Side-chain replacements in a minibinder against ribosomal protein bL25

The target was large ribosomal subunit protein bL25 from Gloeothece citriformis: MQVTIECQKRPEGSKPNTLRRQGLIPAALYGHKGTESISLIIKEKDAQLLLKKASVNNTLVDVNIPDVPWSGKALIREVQTHPWKRFVYHLSFFSVAAHGKIDVVVPLNLVGESSGVKQGGIIEQVITEISVQCLPESIPETIEIDISPLKIGDSISVGDLQLSEGVTYLDDPTQTILTVMAPKKGSATEEETAEASA

The starting minibinder, and first reference, was: SLLEREFRQMLALEMKRKIREEEARIARRRRWLAGEGRRKLSRREYRQREERRESMERWFRLRKKWLLKDIKEYEEEED

The predicted pose of the binder on its target:
Amino acid sequence: MQVTIECQKRPEGSKPNTLRRQGLIPAALYGHKGTESISLIIKEKDAQLLLKKASVNNTLVDVNIPDVPWSGKALIREVQTHPWKRFVYHLSFFSVAAHGKIDVVVPLNLVGESSGVKQGGIIEQVITEISVQCLPESIPETIEIDISPLKIGDSISVGDLQLSEGVTYLDDPTQTILTVMAPKKGSATEEETAEASA
Amino acid sequence: SLLEREFRQMLALEMKRKIREEEARIARRRRWLAGEGRRKLSRREYRQREERRESMERWFRLRKKWLLKDIKEYEEEED
């Protein structure tokens, strides 16, 4: 499903709260041309609809700015929302059209049931997301880690990840993501023995 | 109103916190590349990661500049 947003250039001298009273929010786009940025306004209702369809740093959005003109694909980099009114206060977009591969942060999703955990082990996950480099059209929503073959004492490092074609990790490959830990004293074996002696 | 001022202050603090967190991530990546990364990566891999680090920091500086402008406006704007 295609996700799109139409923006206009932000008028010079405009005040953010005046714009918000008119149902508009301030926004920005950068990354399209060197160090330049474009100050934008967006209808707040359109921004709310956008955020129902798109995730920050994960979903390609077609951004159209007729006033410039400019259009292209971008990622949402920054979202600010009002904590109790729940309306969108600010958005930032990072253009990906001119960059080839980009850097994104992708969450890790554990799948399967570890054989070590079945034996009473405990998963200690130290890292829940990693930085990767990939083409914008190839951004994974998650990176799945199959923990089924892991026994107590086994671990997974960044370098062990099976990444899709075109996706490359950027972090230290020896950095541990998770370990299957032995049960603590007082788990199944120790508690069972203590109860029998009572 | 008093509630609107408190909200703007809270938003400014939250934006400042996000800036500090990103600066901390940048510092950790720099230290890793200068130490273990320099020793463990091939020359090609190291150069590639350094070029991306420099690019990411450039984009962060633009983002930070924009965020600080908004923070100032939020803190100074009348209700």
């Amino acid at each position: 499903m295609q996700v799109t947003i139409e923006c206009q250039k932000r008028p010079e001298g405009s005040k953010p709260n005046t714009l918000r009273r008119q149902g508009l929010i301030p926004a920005a786009l950068y990354g399209h041309k060197g160090t330049e940025s474009i100050s934008l306004i967006i209808k707040e209702k359109d921004a709310q609809l956008l955020l129902k369809k798109a995730s920050v740093n994960n979903t390609l959005v077609d951004v159209n700015i007729p006033d410039v003109p400019w259009s292209g694909k971008a990622l949402i980099r920054e979202v600010q929302t009002h904590p109790w009114k729940r309306f969108v206060y600010h958005l930032s977009f990072f253009s990906v059209a001119a960059h080839g591969k980009i850097d994104v942060v992708v969450p890790l999703n554990l799948v399967g049931e570890s054989s070590g955990v079945k034996q009473g082990g405990i998963i200690e996950q130290v890292i829940t997301e990693i930085s990767v480099q990939c083409l914008p059209e190839s951004i994974p929503e998650t990176i799945e880690i199959d923990i089924s073959p892991l026994k107590i004492g086994d671990s997974i490092s960044v370098g062990d990840l099976q990444l899709s074609e075109g996706v490359t990790y950027l972090d230290d490959p020896t950095q541990t993501i998770l370990t299957v830990m032995a049960p603590k004293k007082g788990s199944a074996t120790e508690e069972e023995t203590a109860e029998a002696s009572a | 109103s008093l509630l609107e001022r408190e909200f703007r202050q809270m938003l400014a603090l939250e934006m400042k916190r996000k800036i500090r967190e990103e600066e901390a991530r940048i510092a950790r990546r720099r230290r890793w590349l200068a130490g273990e990364g320099r020793r463990k990566l091939s020359r090609r891999e190291y150069r590639q990661r350094e070029e991306r680090r420099e690019s990411m920091e450039r984009w962060f500086r633009l983002r930070k500049k924009w965020l600080l402008k908004d923070i100032k406006e939020y803190e100074e704007e009348e209700d």

All structures and outcomes here were computed predictions, not laboratory measurements.

The first mutant changed binder methionine 56 to lysine and arginine 63 to leucine, and its predicted affinity came out even with the reference. Both positions lay in the second helix. Neither design could be placed reliably on the target, so there were no contacts to compare.

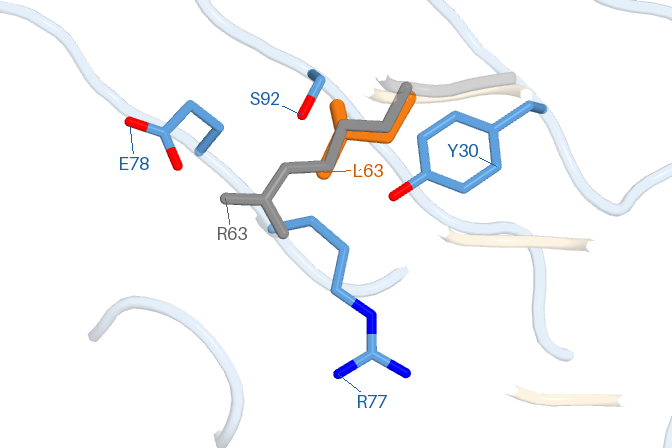
Arginine 63 to leucine, with the old side chain gray, the new one orange, and target Tyr30, Arg77, Glu78 and Ser92 blue. Here and below, any dashes link polar atoms that lie close in one sampled model; the discussion ignores those that don't recur across predictions.

Think of glutamate 77 to glutamine as a neutral replacement for predicted binding. Removing this charge from the binder's C-terminal loop left the complex just as poorly defined.

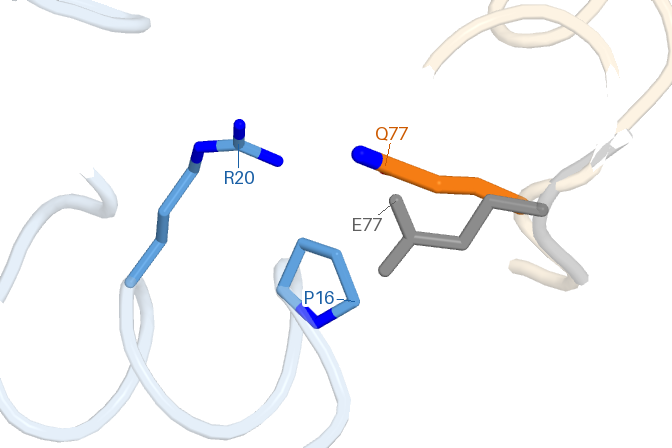
Glutamate 77 to glutamine near target Pro16 and Arg20, with the old binder superposed on the new pose.

According to the structural model, arginine 63 to lysine left binding as poor as before. The second helix kept its positive charge, and the binder still had no dependable placement.

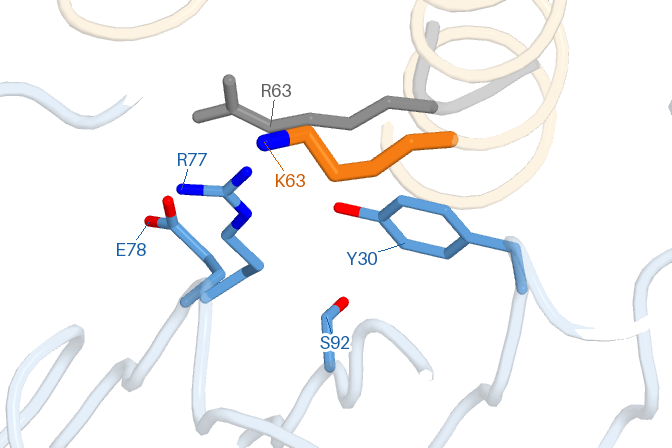
Arginine 63 to lysine, with target Tyr30, Arg77, Glu78 and Ser92.

With arginine 38 changed to alanine, predicted affinity stayed about the same. Trimming this long, basic side chain from the first helix did not settle the binding mode.

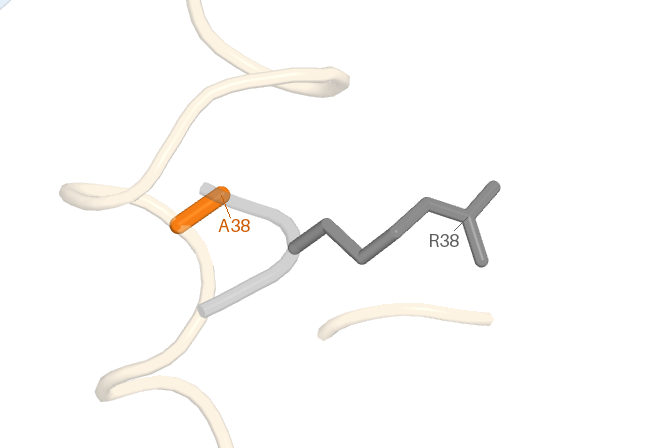
Arginine 38 to alanine, with the old binder superposed and no target residue near enough to draw.

So, tryptophan 59 to leucine with glutamate 77 to leucine, versus the reference: the two were predicted to bind equally poorly. These replacements in the second helix and terminal loop gave no interpretable interface, and the starting design remained the reference.

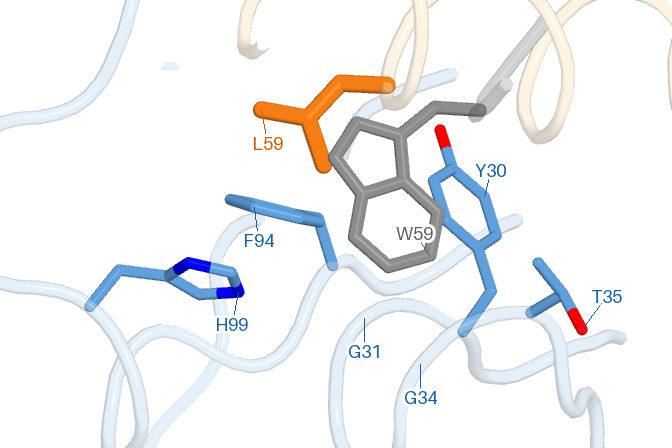
Tryptophan 59 to leucine, with target Tyr30, Thr35, Phe94 and His99.

The predicted affinity of the arginine 52 to asparagine mutant came out ahead of the reference. The binder now took up a defined position, with Asn52 in its second helix hydrogen bonded to Gln133 on a target strand. A short, neutral amide may have fitted there more easily than a long cation, although the old contacts were unknown. This mutant became the reference.

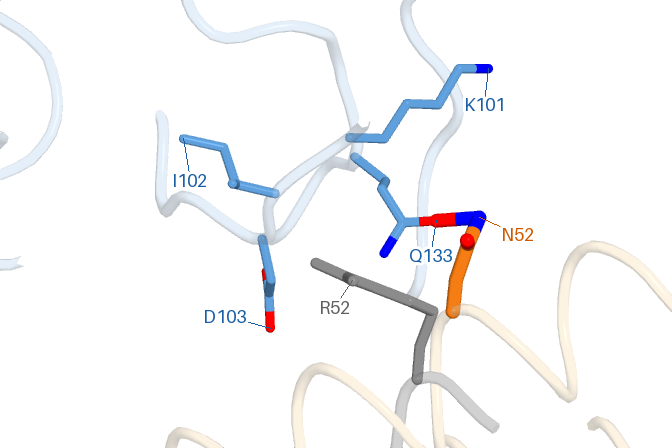
Arginine 52 to asparagine, with target Lys101, Asp103 and Gln133.

Leucine 62 to lysine with arginine 63 to tryptophan amounted to a downgrade in predicted binding. In the reference, both second-helix residues lay against target Tyr30, while Leu62 also touched target Thr35 and Arg63 formed a salt bridge with target Glu78. The mutant lost its defined placement. Putting a charge in a packing site or removing the salt bridge could each have been responsible.

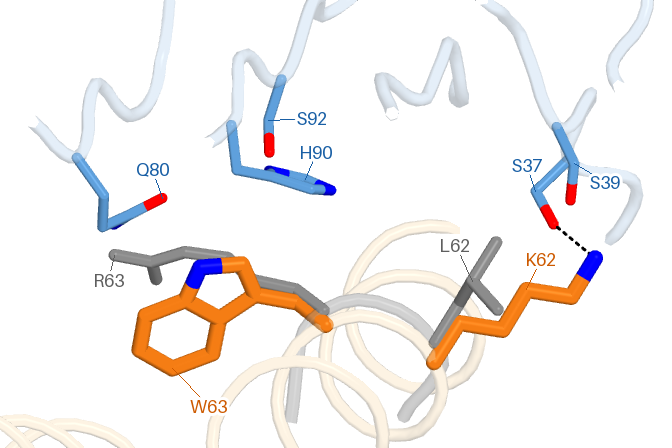
Leucine 62 to lysine and arginine 63 to tryptophan near target Ser37, Gln80 and His90, with the old binder superposed.

According to the model, glutamate 4 to tryptophan with methionine 56 to lysine decreased binding. Glu4, early in the first helix, had hydrogen bonded to target His82, and binder Met56 had rested against target Asp103. The mutant could not be positioned reliably. Losing the hydrogen bond was a plausible cost, but neither replacement was tested alone.

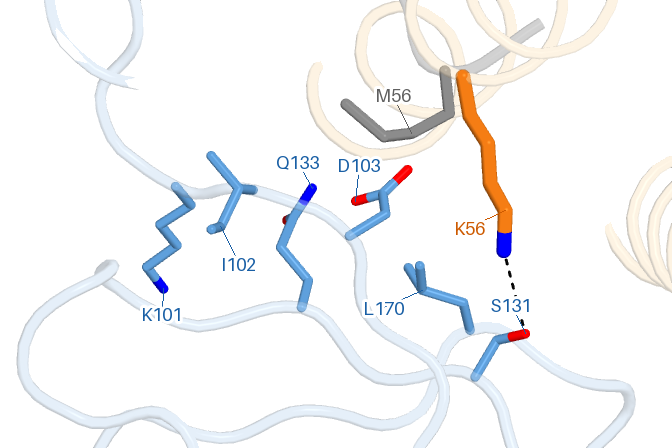
Methionine 56 to lysine, with target Lys101, Asp103 and Gln133.

When methionine 56 was changed to tryptophan, predicted affinity was roughly maintained. The placement became uncertain, however, so there was no telling whether the indole took over the contact with target Asp103. The contacts did not explain the tie, and Met56 stayed.

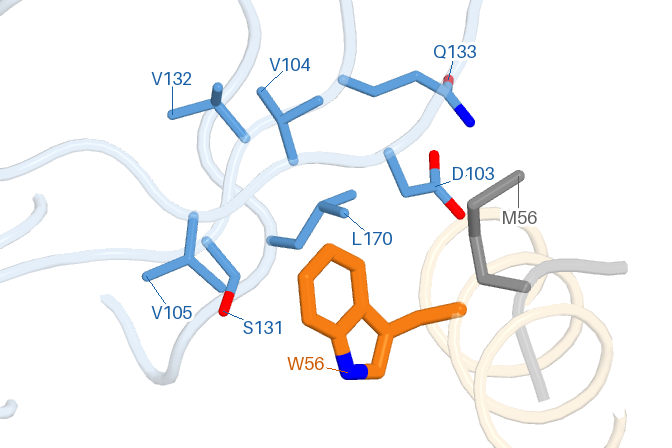
Methionine 56 to tryptophan, with target Asp103, Val105 and Gln133.

Next, arginine 49 to tryptophan with leucine 62 to methionine, versus the reference: they were predicted to bind about equally. In the second helix, Arg49 had hydrogen bonded to the backbone of target Tyr169, whereas Trp49 lay along that loop, against Tyr169, Leu170, Asp171 and Pro173. Met62 kept the contact with target Thr35 but not Tyr30. Elsewhere, binder Arg25 gained a salt bridge to target Asp171 and binder Trp66 met Tyr30, while binder Arg63 approached the like charge of target Arg77. Gains and losses may have cancelled, and neither replacement was kept.

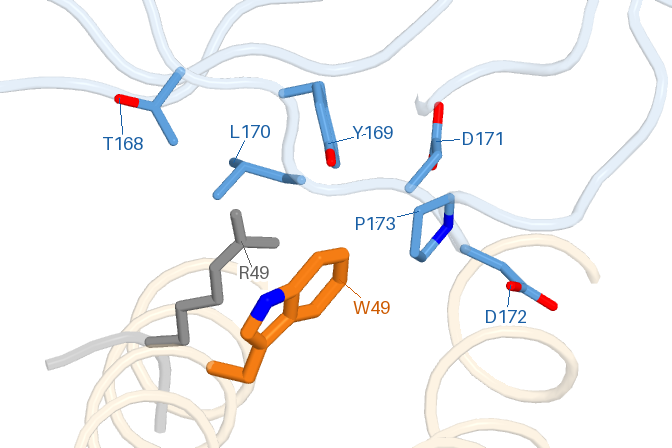
Arginine 49 to tryptophan, with the target loop from Thr168 to Pro173.

The predicted affinity of the aspartate 79 to tryptophan mutant probably fell behind that of the reference. The binder's terminal aspartate had formed a salt bridge with target Arg21, which an indole side chain cannot do, and the mutant had no trustworthy placement. This tentatively suggested that the tail benefited from an acidic side chain.

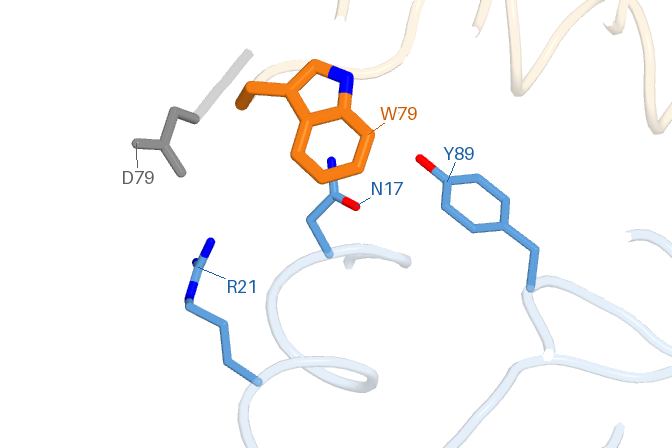
Aspartate 79 to tryptophan, with target Asn17, Arg21 and Tyr89.

Think of tryptophan 59 to glutamate as a slight upgrade to predicted binding. The tryptophan had covered target Gly31, Gly34, Phe94 and His99. Glu59 still touched Phe94, reached target Tyr30 and formed a salt bridge with target Arg77. Pairing that charge seemed to be worth a little more than the lost aromatic surface, and Glu59 joined Asn52 in the reference.

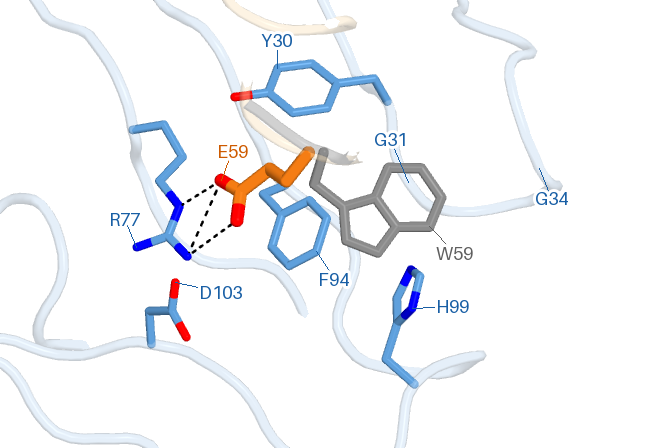
Tryptophan 59 to glutamate, with target Tyr30, Arg77, Phe94 and His99.

In the structural model, leucine 67 to lysine decreased binding. Leu67, in the second helix, had leaned against target Glu78. A lysine might have paired with that carboxylate, but the complex instead became poorly defined. Perhaps nonpolar packing mattered more here than a nearby opposite charge.

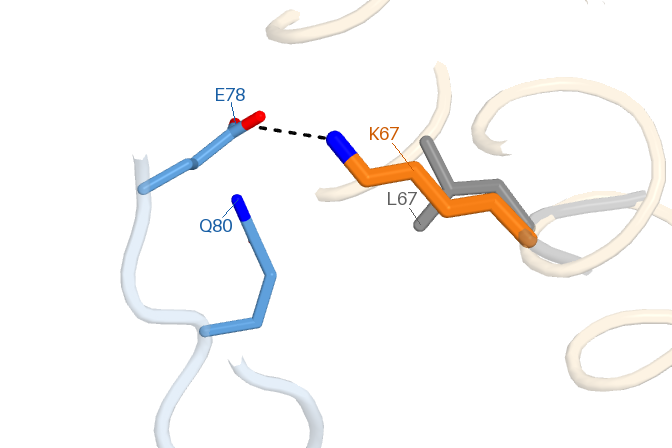
Leucine 67 to lysine near target Glu78 and Gln80, with the old binder superposed.

The tyrosine 74 to phenylalanine mutant's predicted affinity was essentially maintained. Late in the second helix, Tyr74 had hydrogen bonded to target Gln80 and touched target Tyr89. Phe74 packed against both, and against target His90. Other contacts shifted, with binder Leu11 replacing Met15 against target Gln80, and binder Glu59 and Leu62 leaving target Tyr30. The hydroxyl appeared dispensable when the ring could repack, but Tyr74 was retained.

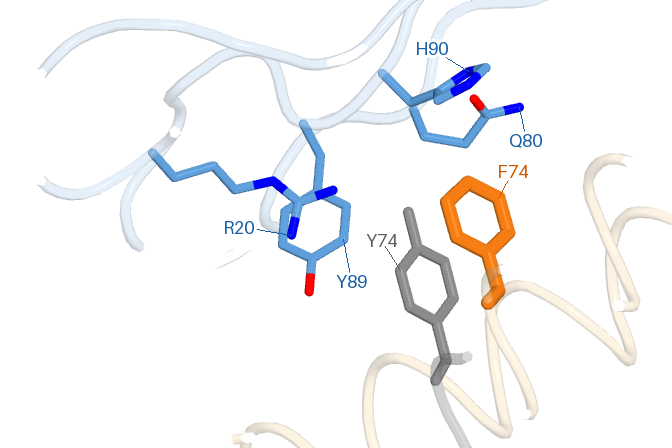
Tyrosine 74 to phenylalanine, with target Gln80, Tyr89 and His90.

So, tryptophan 32 to leucine with glutamine 48 to tyrosine, versus the reference: the mutant was predicted to bind more weakly. Trp32 in the first helix had rested on target Pro173, while Gln48 in the second had no consistent partner. The mutant's placement was unreliable. Aromatic rings pack well against proline, making the lost tryptophan the likelier cause, though the tyrosine could not be excluded.

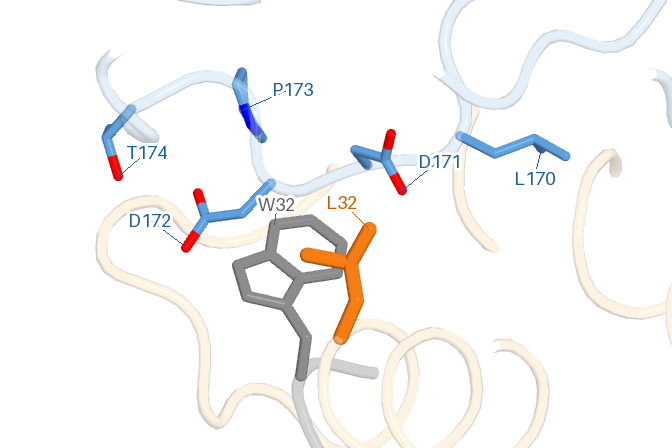
Tryptophan 32 to leucine, with target Leu170 through Thr174.

Set against the reference, the predicted affinity of the arginine 29 to leucine mutant came out ahead. This first-helix position gave up a salt bridge with target Asp171, and the leucine only grazed target Leu170, so local contacts did not explain the gain. Farther away, binder Leu11 met target Gln80 and binder Trp66 moved from target Ser39 to His90, while binder Leu67 and Glu73 left target Glu78 and Pro16, respectively. The binder may have seated itself better overall. Leu29 was carried forward.

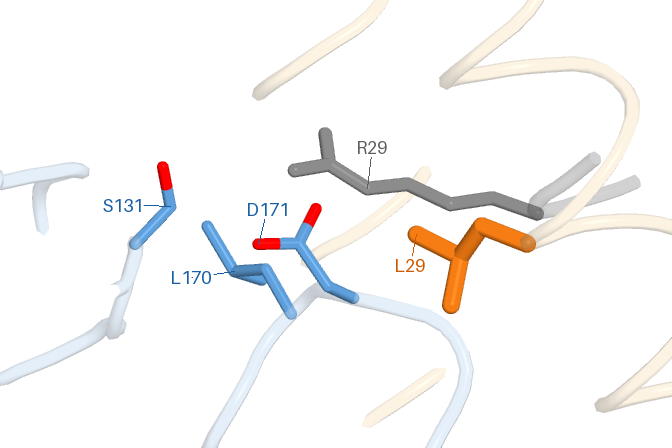
Arginine 29 to leucine, with target Ser131, Leu170 and Asp171.

According to the model, leucine 62 to methionine with aspartate 70 to leucine greatly increased binding. Met62 kept the leucine's contacts with target Tyr30 and Thr35 and extended to Gly34 and His99. Two turns along the helix, Leu70 packed against target His90, to which the aspartate had hydrogen bonded. Binder Lys65 gained a hydrogen bond and packing with target Thr35, and binder Arg8 reached target Tyr89, although Asn52 lost its earlier hydrogen bond to target Gln133. Broader nonpolar packing plausibly drove the gain. Met62 had previously appeared in a neutral pair, but with another partner and background, so neither replacement could take sole credit. Both were kept.

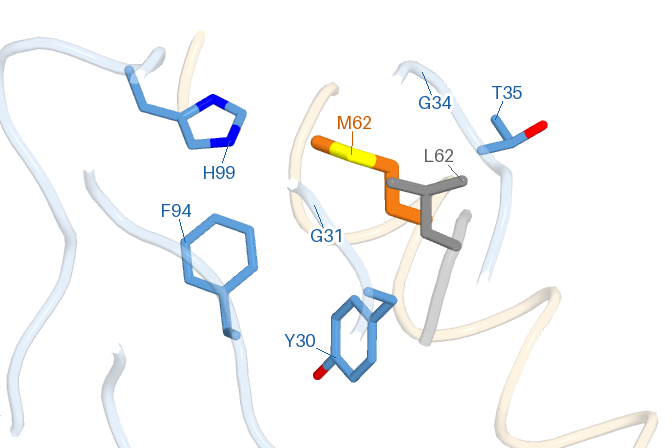
Leucine 62 to methionine, with target Tyr30, Gly34, Thr35 and His99.

The best design overall carried Leu29, Asn52, Glu59, Met62 and Leu70, had a confidently modelled interface, and was predicted to bind far better than the start. Its sequence was: SLLEREFRQMLALEMKRKIREEEARIARLRRWLAGEGRRKLSRREYRQREENRESMEREFRMRKKWLLKLIKEYEEEED

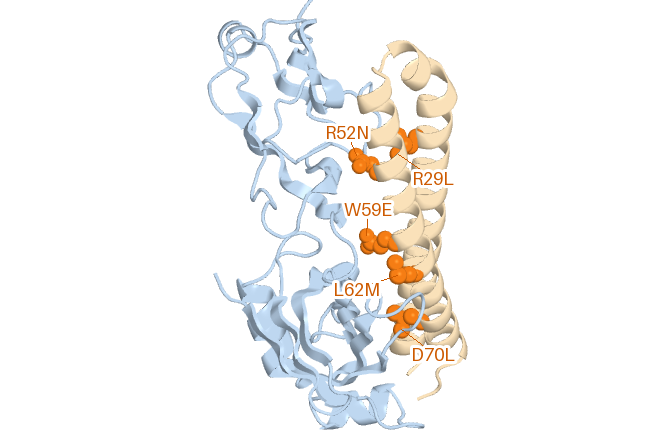
The final complex, with the target pale blue, the binder pale orange and side chains that differ from the start as orange spheres.

Taken together, the predictions favored a binder that laid nonpolar and aromatic side chains over the target's rings. In the second helix, Met62 and Trp66 covered target Tyr30, Trp66 and Leu70 covered His90, and either tyrosine or phenylalanine at 74 met Tyr89. The first helix added Leu3, Phe7 and Leu11 around target Trp84, His82 and Tyr89, and Trp32 on Pro173, though several of these positions were never varied.

Around that packing, the predictions favored a small amide over arginine at binder position 52, facing target Gln133, and a carboxylate at 59, facing Arg77. Binder Lys18 and Arg63 paired with target Glu78, Arg25 with Asp171, and Glu73 and Glu77 with Arg10 and Arg20. Not every salt bridge was worth keeping, since leucine was preferred to arginine at 29. The predictions argued against lysine at 67, probably against tryptophan at 79, and against the paired replacements that removed Leu62 and Arg63, Glu4 and Met56, or Trp32 and Gln48.